An antibody Fv against a bacterial mRNA interferase

The starting design is an antibody Fv that sits across a patch of loop, strand and helix on its target, a bacterial mRNA interferase.

Target sequence: MKRGEIRWANLPGPTGSGPGHRRPVLVVQSNPFNQSRIATVIVAVITSNLALAEAPGNVRLSKRDSGLSRPSTINVSQLVTLDRALLGERVGVLPAVILARVDDGLRLIIGV

Starting design: VH: QVQLQESGPGLVKPSQTLSLTCTVSAYSITDRYGWNWIRQHPGKGLEWIGYIHYSGKTFYNPSLKSRVTISRDTSKNQFSLKLSSVTAADTAVYYCARRGSNEYFDSWGQGTTLTVSS VL: DIQMTQSPSSLSASVGDRVTITCRASQNIYKELAWYQQKPGKVPKPLIYSASTLDSGVPSRFSGSGSGTDFTLTISSLQPEDVATYFCHQSASENETFGAGTKLELK

Folding the sequences together gives this model.
């Protein structure tokens, strides 16, 4: 997998012991780490809650750009470290211009 | 400027399969956008049937899903609709349409009338 | 499925009148709403997307507003060429749905 890919993932429940939720996620981990033997991957959660697209740094994601069945929001404030084995099928790859907006949102949220 | 043109039979018998084709010009169906089928019943509103994404992934109206298949022929730059087991309720004007990034139908074909009659 | 209820189903208005057409969604659709104009014997033409953004080439007398469940299309000063049926369309869910339409006629 590579940075900028949208994939299905099984996210753990809020307590870590409940049933997981299948969610689309955006791979935001850098490719040198993606190409290494590291067992984990850092992702941003994608949600169909479009109210979150109004939050600073978040990015609205069209069906065209995502390949998902409904419009969605890339939630840059919901970063999750997952076991690589929890990543599933690739949905699509973000256009570079959209990934650049995500990069701006990540810088804003993380303070770097 | 993208152009879309529907083609197919004007008349289909009940219980048969409707087959329509949309020929797209001035834009590749595999490059970007979604490619939709929409129908309009006589004197009534519009109904979305489904679409094929430029990646080849398909999405269908759940009320039609058991009867509908949307496919494409990338070598001819065409996408097609098959609707099986048709009844009089399937009589409509059928449009093909392009979906843009803002999720509205920004380009429409001229429409083709399909009548289901014995 | 998200039901889209348009009102009124028809109306008559005079040239120069302000015309208001409403569309209500059965569930929150945020701003994922478009308006289309269909003149008799013609194909639907897009007017507005994302609830309030005019499509290219649409006259400025058309405007859209709303979010969530309640949406409005307004024609600030009706012109004779605005005689048409108007449809709203939601794209927030997997099954996209249209309103039943509002037929606008000259008085």
């Amino acid at each position: 997998m590579k940075r900028g890919e949208i994939r299905w993932a099984n996210l753990p429940g809020p307590t870590g012991s409940g049933p997981g939720h299948r969610r689309p996620v955006l791979v935001v981990q850098s490719n040198p780490f993606n190409q290494s033997r590291i067992a984990t991957v850092i992702v941003a959660v994608i949600t169909s809650n479009l109210a979150l697209a109004e939050a600073p740094g978040n990015v609205r994601l069209s069906k065209r750009d995502s390949g998902l069945s409904r419009p969605s929001t890339i939630n840059v404030s919901q970063l999750v470290t997952l076991d690589r084995a929890l990543l599933g099928e690739r949905v699509g790859v973000l256009p570079a211009v959209i990934l650049a907006r995500v990069d701006d949102g990540l810088r804003l949220i993380i303070g770097v | 400027q993208v152009q879309l043109q529907e083609s197919g039979p004007g008349l289909v018998k009940p219980s048969q399969t409707l087959s329509l084709t949309c020929t797209v010009s001035a834009y590749s169906i595999t490059d970007r956008y979604g490619w939709n089928w929409i129908r309009q019943h006589p004197g009534k509103g519009l109904e979305w049937i489904g679409y094929i994404h430029y990646s080849g992934k398909t999405f269908y109206n759940p009320s039609l899903k058991s009867r509908v298949t949307i496919s494409r022929d990338t070598s001819k730059n065409q996408f097609s609709l098959k609707l099986s087991s048709v009844t009089a309720a399937d009589t409509a004007v059928y449009y093909c349409a392009r979906r843009g990034s803002n999720e509205y139908f920004d380009s429409w074909g001229q429409g083709t009338t399909l009548t289901v009659s014995s | 499925d998200i039901q889209m209820t348009q009102s009124p189903s028809s109306l008559s208005a005079s040239v120069g009148d302000r015309v208001t057409i409403t569309c209500r969604a059965s569930q929150n659709i945020y701003k994922e709403l478009a308006w289309y104009q269909q003149k008799p014997g013609k194909v639907p033409k897009p007017l507005i997307y994302s609830a309030s953004t005019l499509d290219s080439g649409v006259p400025s007398r058309f405007s859209g507003s709303g979010s969530g469940t309640d949406f409005t299309l307004t024609i600030s000063s009706l012109q004779p060429e605005d005689v048409a049926t108007y449809f709203c369309h939601q794209s927030a869910s997997e099954n996209e749905t249209f309103g039943a339409g509002t037929k606008l006629e000259l008085k």

All structures and changes in binding described here are computed predictions, and none has been checked by experiment. HC and LC mark the binder's heavy and light chains, and numbering is sequential along each chain.

The Fv faces three basic target residues. Arg60, on a strand, forms a salt bridge with LC Glu32. Lys63, in a helix, pairs with LC Glu96 and lies near HC Arg99 and HC Glu103, while its neighbor Arg64 is surrounded by residues from all three HC CDRs. To one side, CDR-H2 meets the target loop from Gly67 to Ser69, and elsewhere LC Tyr30 rests against target Asn49, Leu50 and Ala51. Each candidate is built on the best design so far, the incumbent, and compared with it.

The first candidate, HC Arg99→Glu in CDR-H3, is computed to be favorable. The arginine held a positive charge near target Lys63, whereas the glutamate lies against target Arg64 and forms a salt bridge with it. HC Glu103 and the backbone of HC Ser101 also engage target Arg60, although HC Tyr54 lets go of Arg64. Exchanging repulsion for attraction probably explains the gain, and this design becomes the incumbent.

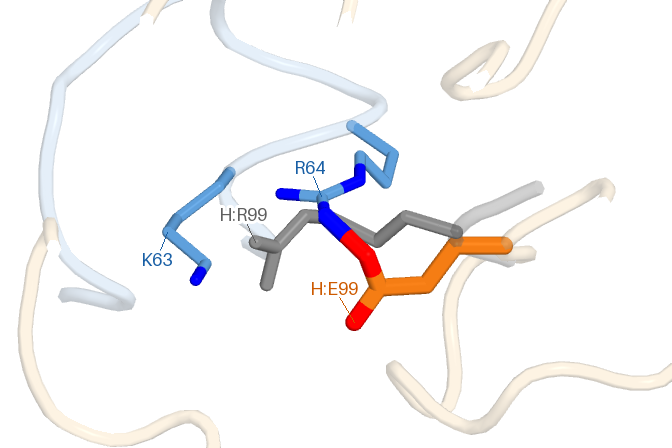
HC Arg99→Glu, with the old side chain in gray, the new one in orange, and target Lys63 and Arg64 in blue. Here and below, any dashes link polar atoms that lie close in one sampled model; the text counts only contacts that most of the models share.

With LC Glu32→Ala in CDR-L1, predicted affinity falls sharply. The glutamate paired with target Arg60 and leaned on Leu50, while alanine only grazes Arg60. The hydrogen bond from HC Ser101 to that arginine also goes, suggesting that the charge pair helps organize its surroundings. Glutamate stays.

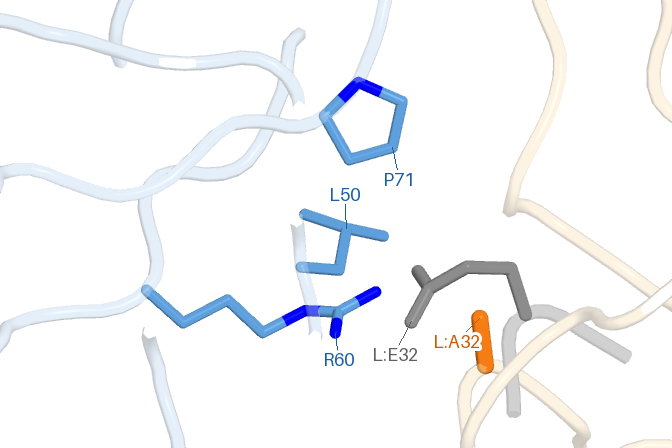
LC Glu32→Ala beside target Leu50, Arg60 and Pro71.

LC Tyr30→Asp, in the same loop, is inferior by the score and is set aside. Both side chains touch target Leu50, so the contacts alone do not explain the drop. A small, charged group is plausibly a poorer partner for leucine than an aromatic ring.

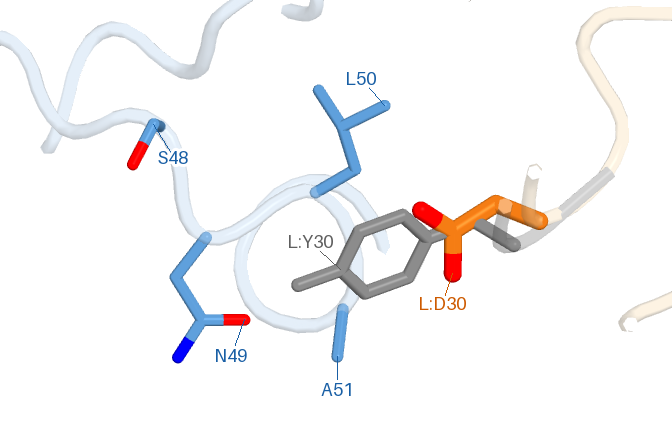
LC Tyr30→Asp with target Ser48 through Ala51.

HC Glu103→Tyr in CDR-H3 is predicted to diminish binding greatly. In the incumbent, this glutamate bridges to target Arg60 and Arg64, lies against Ser62 and Lys63, and hydrogen-bonds to the Lys63 backbone. With tyrosine, the complex cannot be modelled reliably, so either lost charge or added bulk could be responsible. The incumbent stands.

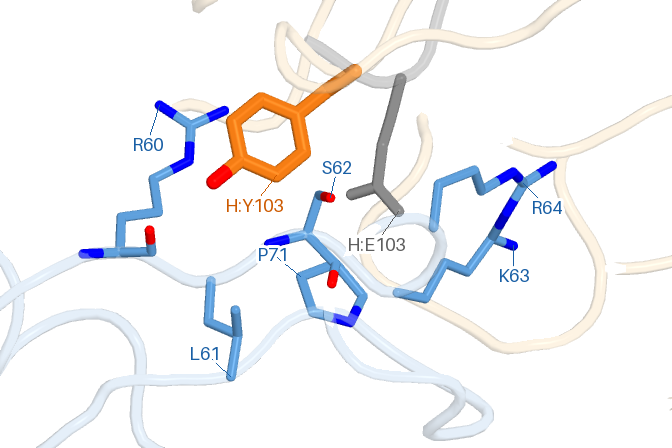
HC Glu103→Tyr with target Arg60 through Arg64 and Pro71.

LC Glu32→Asp is computed to be strongly unfavorable and is dropped. Aspartate keeps the salt bridge to target Arg60 but loses the contact with Leu50, and HC Ser101 again loses its bond to Arg60. Taken with the alanine result, this suggests that the site needs the reach of glutamate as well as its charge.

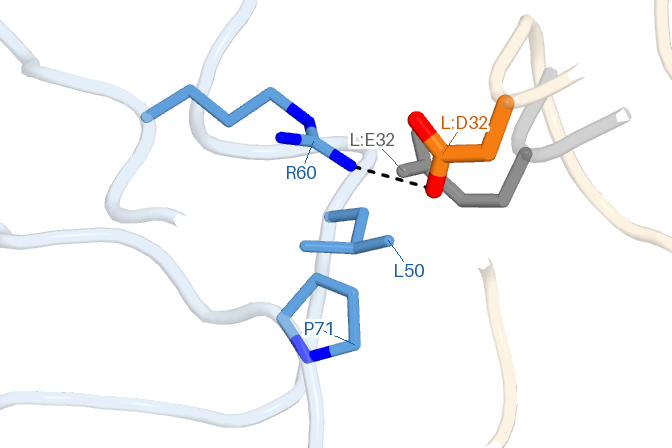
LC Glu32→Asp beside target Leu50, Arg60 and Pro71.

For HC Glu103→Leu, predicted affinity decreases steeply. As with tyrosine, no trustworthy binding geometry emerges. Leucine is much closer to glutamate in size, so the missing carboxylate is the likelier common cause. The glutamate is retained.

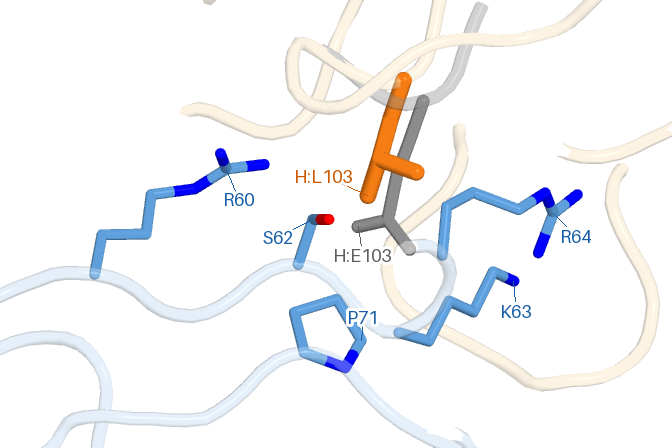
HC Glu103→Leu among target Arg60, Ser62, Lys63, Arg64 and Pro71.

LC Ser91→Trp in CDR-L3 leaves predicted affinity about the same and is not adopted. The serine's backbone hydrogen bond to target Lys63 disappears, along with some hydrogen bonds elsewhere, and the indole only brushes target Arg60 and Pro71. Why these losses cost so little is unclear.

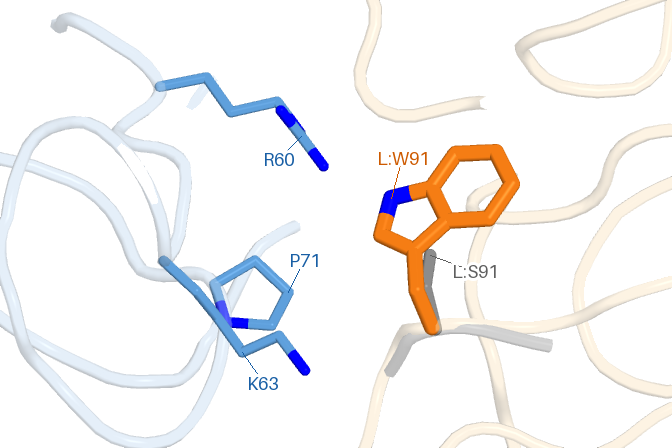
LC Ser91→Trp near target Arg60, Lys63 and Pro71.

HC Gly34→Tyr in CDR-H1 is far inferior by the score. The glycine makes only glancing contact with target Arg64, and the tyrosine variant cannot be placed on the target with confidence. The long, rigid ring may not fit here, and the incumbent remains.

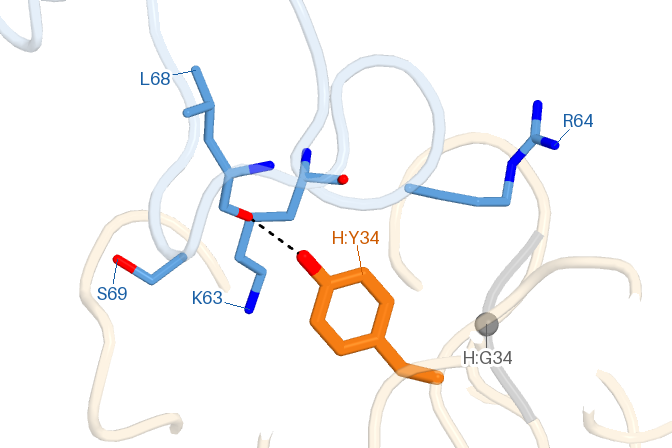
HC Gly34→Tyr with target Lys63, Arg64, Leu68 and Ser69.

Predicted affinity falls with LC Ser93→Lys in CDR-L3. The backbone hydrogen bond to target Lys63 survives, but the new amine sits close to target Arg70 in a loop. Repulsion is the likely cost, and serine is kept.

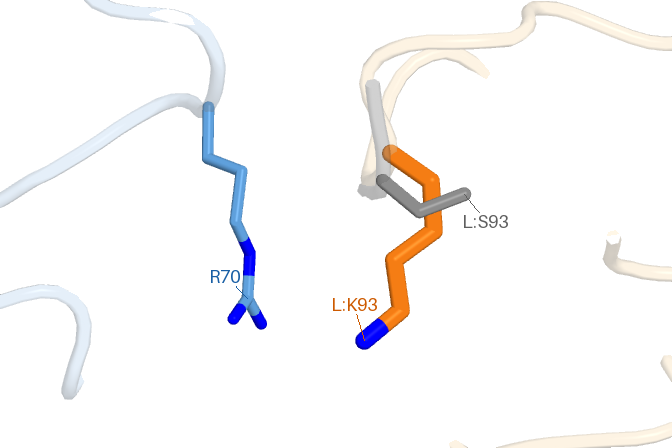
LC Ser93→Lys beside target Arg70.

HC Asn36→Asp in CDR-H1 is predicted to boost binding. Asparagine scarcely reached target Arg64, whereas aspartate forms a salt bridge with it, adding charge with almost no change in shape. HC Arg32, His53 and Tyr54 also gain contacts with target Pro95, Gly67 and Val93, respectively, which may contribute. This candidate becomes the incumbent, carrying HC Glu99 and Asp36.

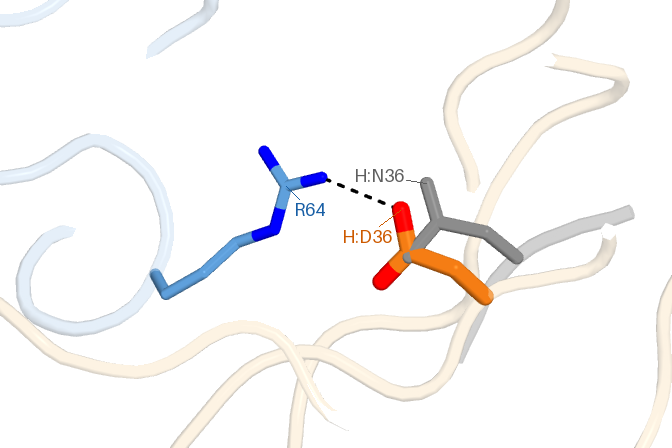
HC Asn36→Asp beside target Arg64.

HC Lys57→Arg in CDR-H2 is computed to be neutral. Either residue hydrogen-bonds to the backbone of target Gly67, and the arginine's extra contact with target Val91 seems to add little. Lysine stays.

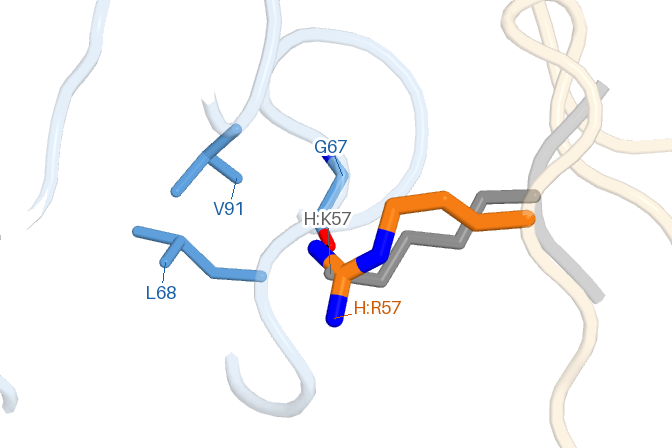
HC Lys57→Arg with target Gly67, Leu68 and Val91.

With HC Asn102→Gln in CDR-H3, predicted affinity holds steady, and the incumbent is unchanged. Both amides merely skim target Arg60, so the added length finds no new partner.

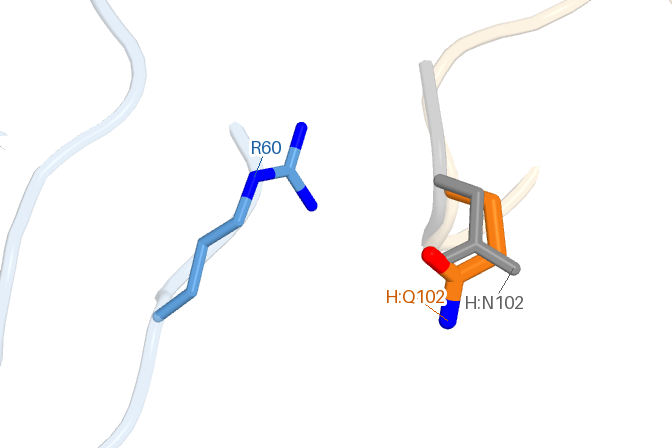
HC Asn102→Gln near target Arg60.

LC Ser93→Asp is level with the incumbent by the score and is not carried forward. It keeps the backbone bond to target Lys63 and adds a salt bridge to Arg70, but LC Ser91 loses its own bond to Lys63. The two effects may cancel, so a new charge pair need not bring a net gain.

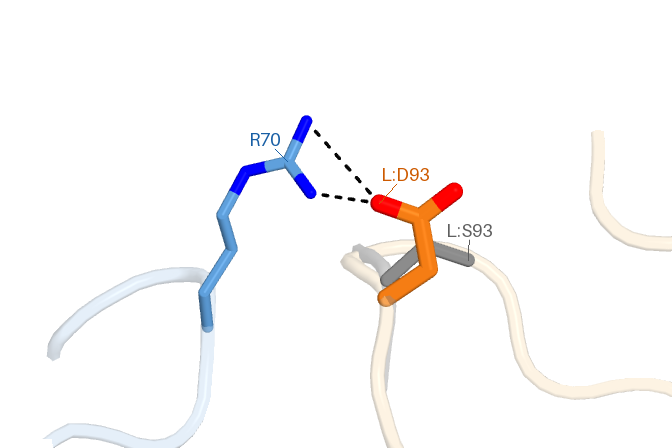
LC Ser93→Asp beside target Arg70.

HC Gly100→Asp in CDR-H3 makes no appreciable difference to predicted binding. Glycine lay at the fringe of target Ser62 and Arg64, and aspartate only grazes Arg64 without forming a salt bridge. An unpaired acid apparently offers little, and glycine remains.

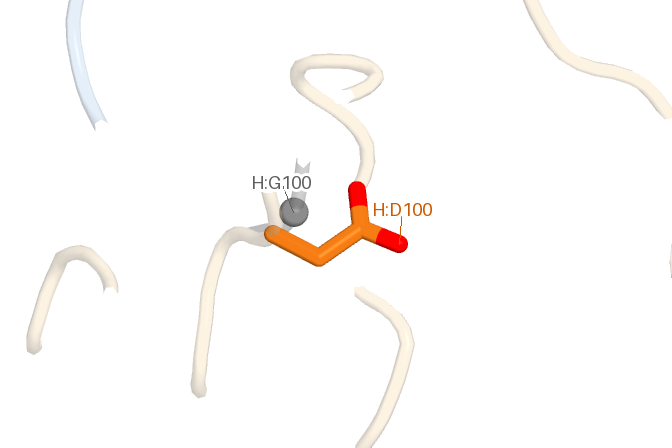
Close-up of HC Gly100→Asp, with no target residue near enough to be drawn.

Predicted affinity decreases with LC Tyr30→Ile. Isoleucine still contacts target Leu50, so again no lost contact accounts for the result. Since both an acidic and a hydrophobic replacement fall short, the broad ring itself may matter. Tyrosine is retained.

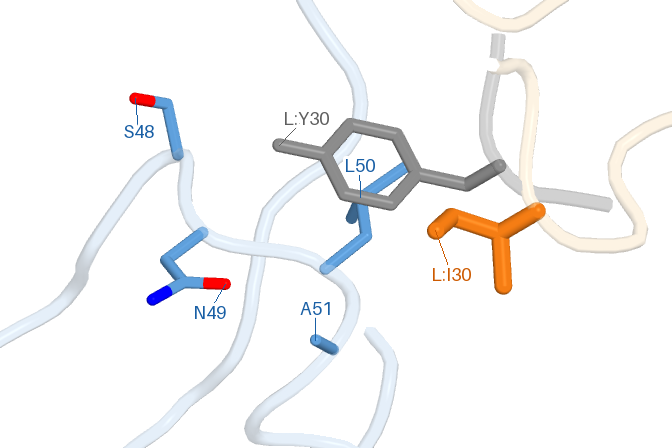
LC Tyr30→Ile with target Ser48 through Ala51.

HC Phe59→Thr in CDR-H2 is computed to change little and is left out. The ring lay against target Leu68 and Ser69, while threonine makes no lasting contact, and HC His53 loses its bond to target Gly67. This packing appears to contribute little.

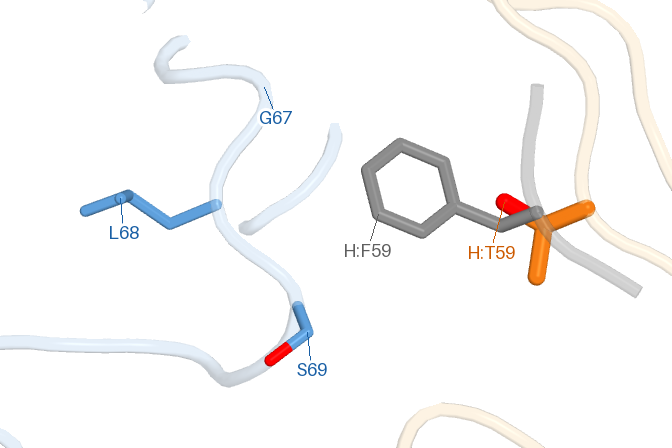
HC Phe59→Thr with target Gly67, Leu68 and Ser69.

With HC Gly34→Leu, predicted affinity rises, and the substitution is kept. Where glycine hardly met target Arg64, leucine settles against Lys63, and the neighbors rearrange. HC Glu99 gains a salt bridge to Lys63, and HC Arg32 and Tyr54 return to Arg64, while the losses include the bridge from HC Asp36 to Arg64. Leucine plausibly fills a space that cannot accommodate tyrosine, though its packing cannot be separated from these shifts.

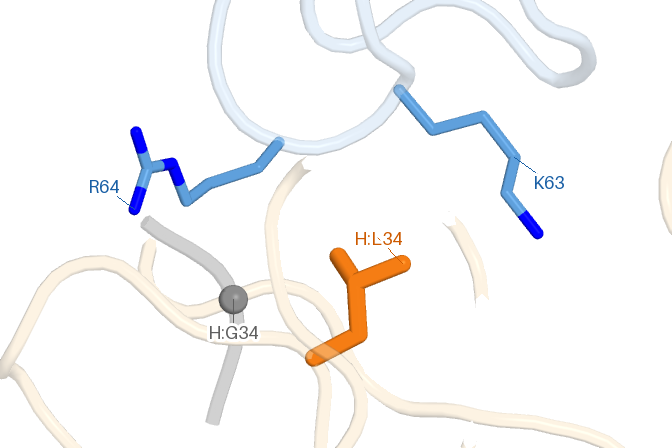
HC Gly34→Leu beside target Lys63 and Arg64.

The best design overall is HC Gly34→Leu + HC Asn36→Asp + HC Arg99→Glu. It is predicted to bind far better than the starting design, and its interface is modelled with confidence.

Final design: VH: QVQLQESGPGLVKPSQTLSLTCTVSAYSITDRYLWDWIRQHPGKGLEWIGYIHYSGKTFYNPSLKSRVTISRDTSKNQFSLKLSSVTAADTAVYYCAREGSNEYFDSWGQGTTLTVSS VL: DIQMTQSPSSLSASVGDRVTITCRASQNIYKELAWYQQKPGKVPKPLIYSASTLDSGVPSRFSGSGSGTDFTLTISSLQPEDVATYFCHQSASENETFGAGTKLELK

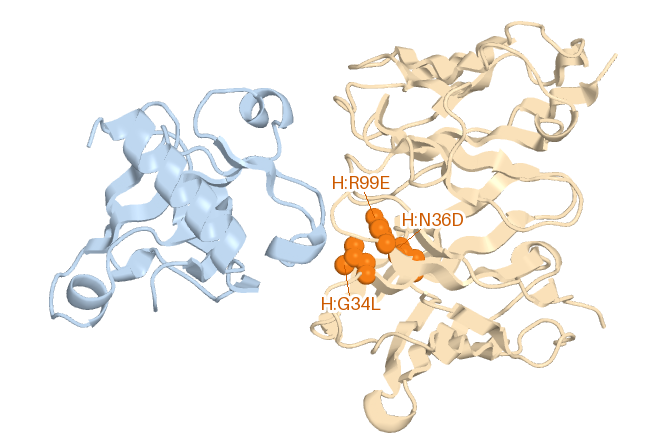
The whole final complex, with the target in pale blue, the binder in pale orange, and side chains that differ from the start as orange spheres.

Against this target, the predictions favor carboxylates placed to pair with its Arg60, Lys63 and Arg64. In the final model, LC Glu32 and HC Glu103 hold Arg60, while HC Glu99, HC Glu103 and LC Glu96 surround Lys63. LC Glu32 and HC Glu103 tolerate none of the replacements tried, including aspartate at the LC site. HC Asp36 is favorable when introduced, though its value after losing its salt bridge is untested. For packing, the predictions favor tyrosine at LC 30, against target Leu50, and leucine at HC 34, against target Lys63.

They disfavor positive charge at HC 99 or LC 93 and a ring as large as tyrosine at HC 34. They are largely indifferent to the substitutions tried at HC 57, 59 and 102 and at LC 91. Extra acids at HC 100 or LC 93 bring no predicted gain, so negative charge is best placed where it can directly engage the target's central basic cluster.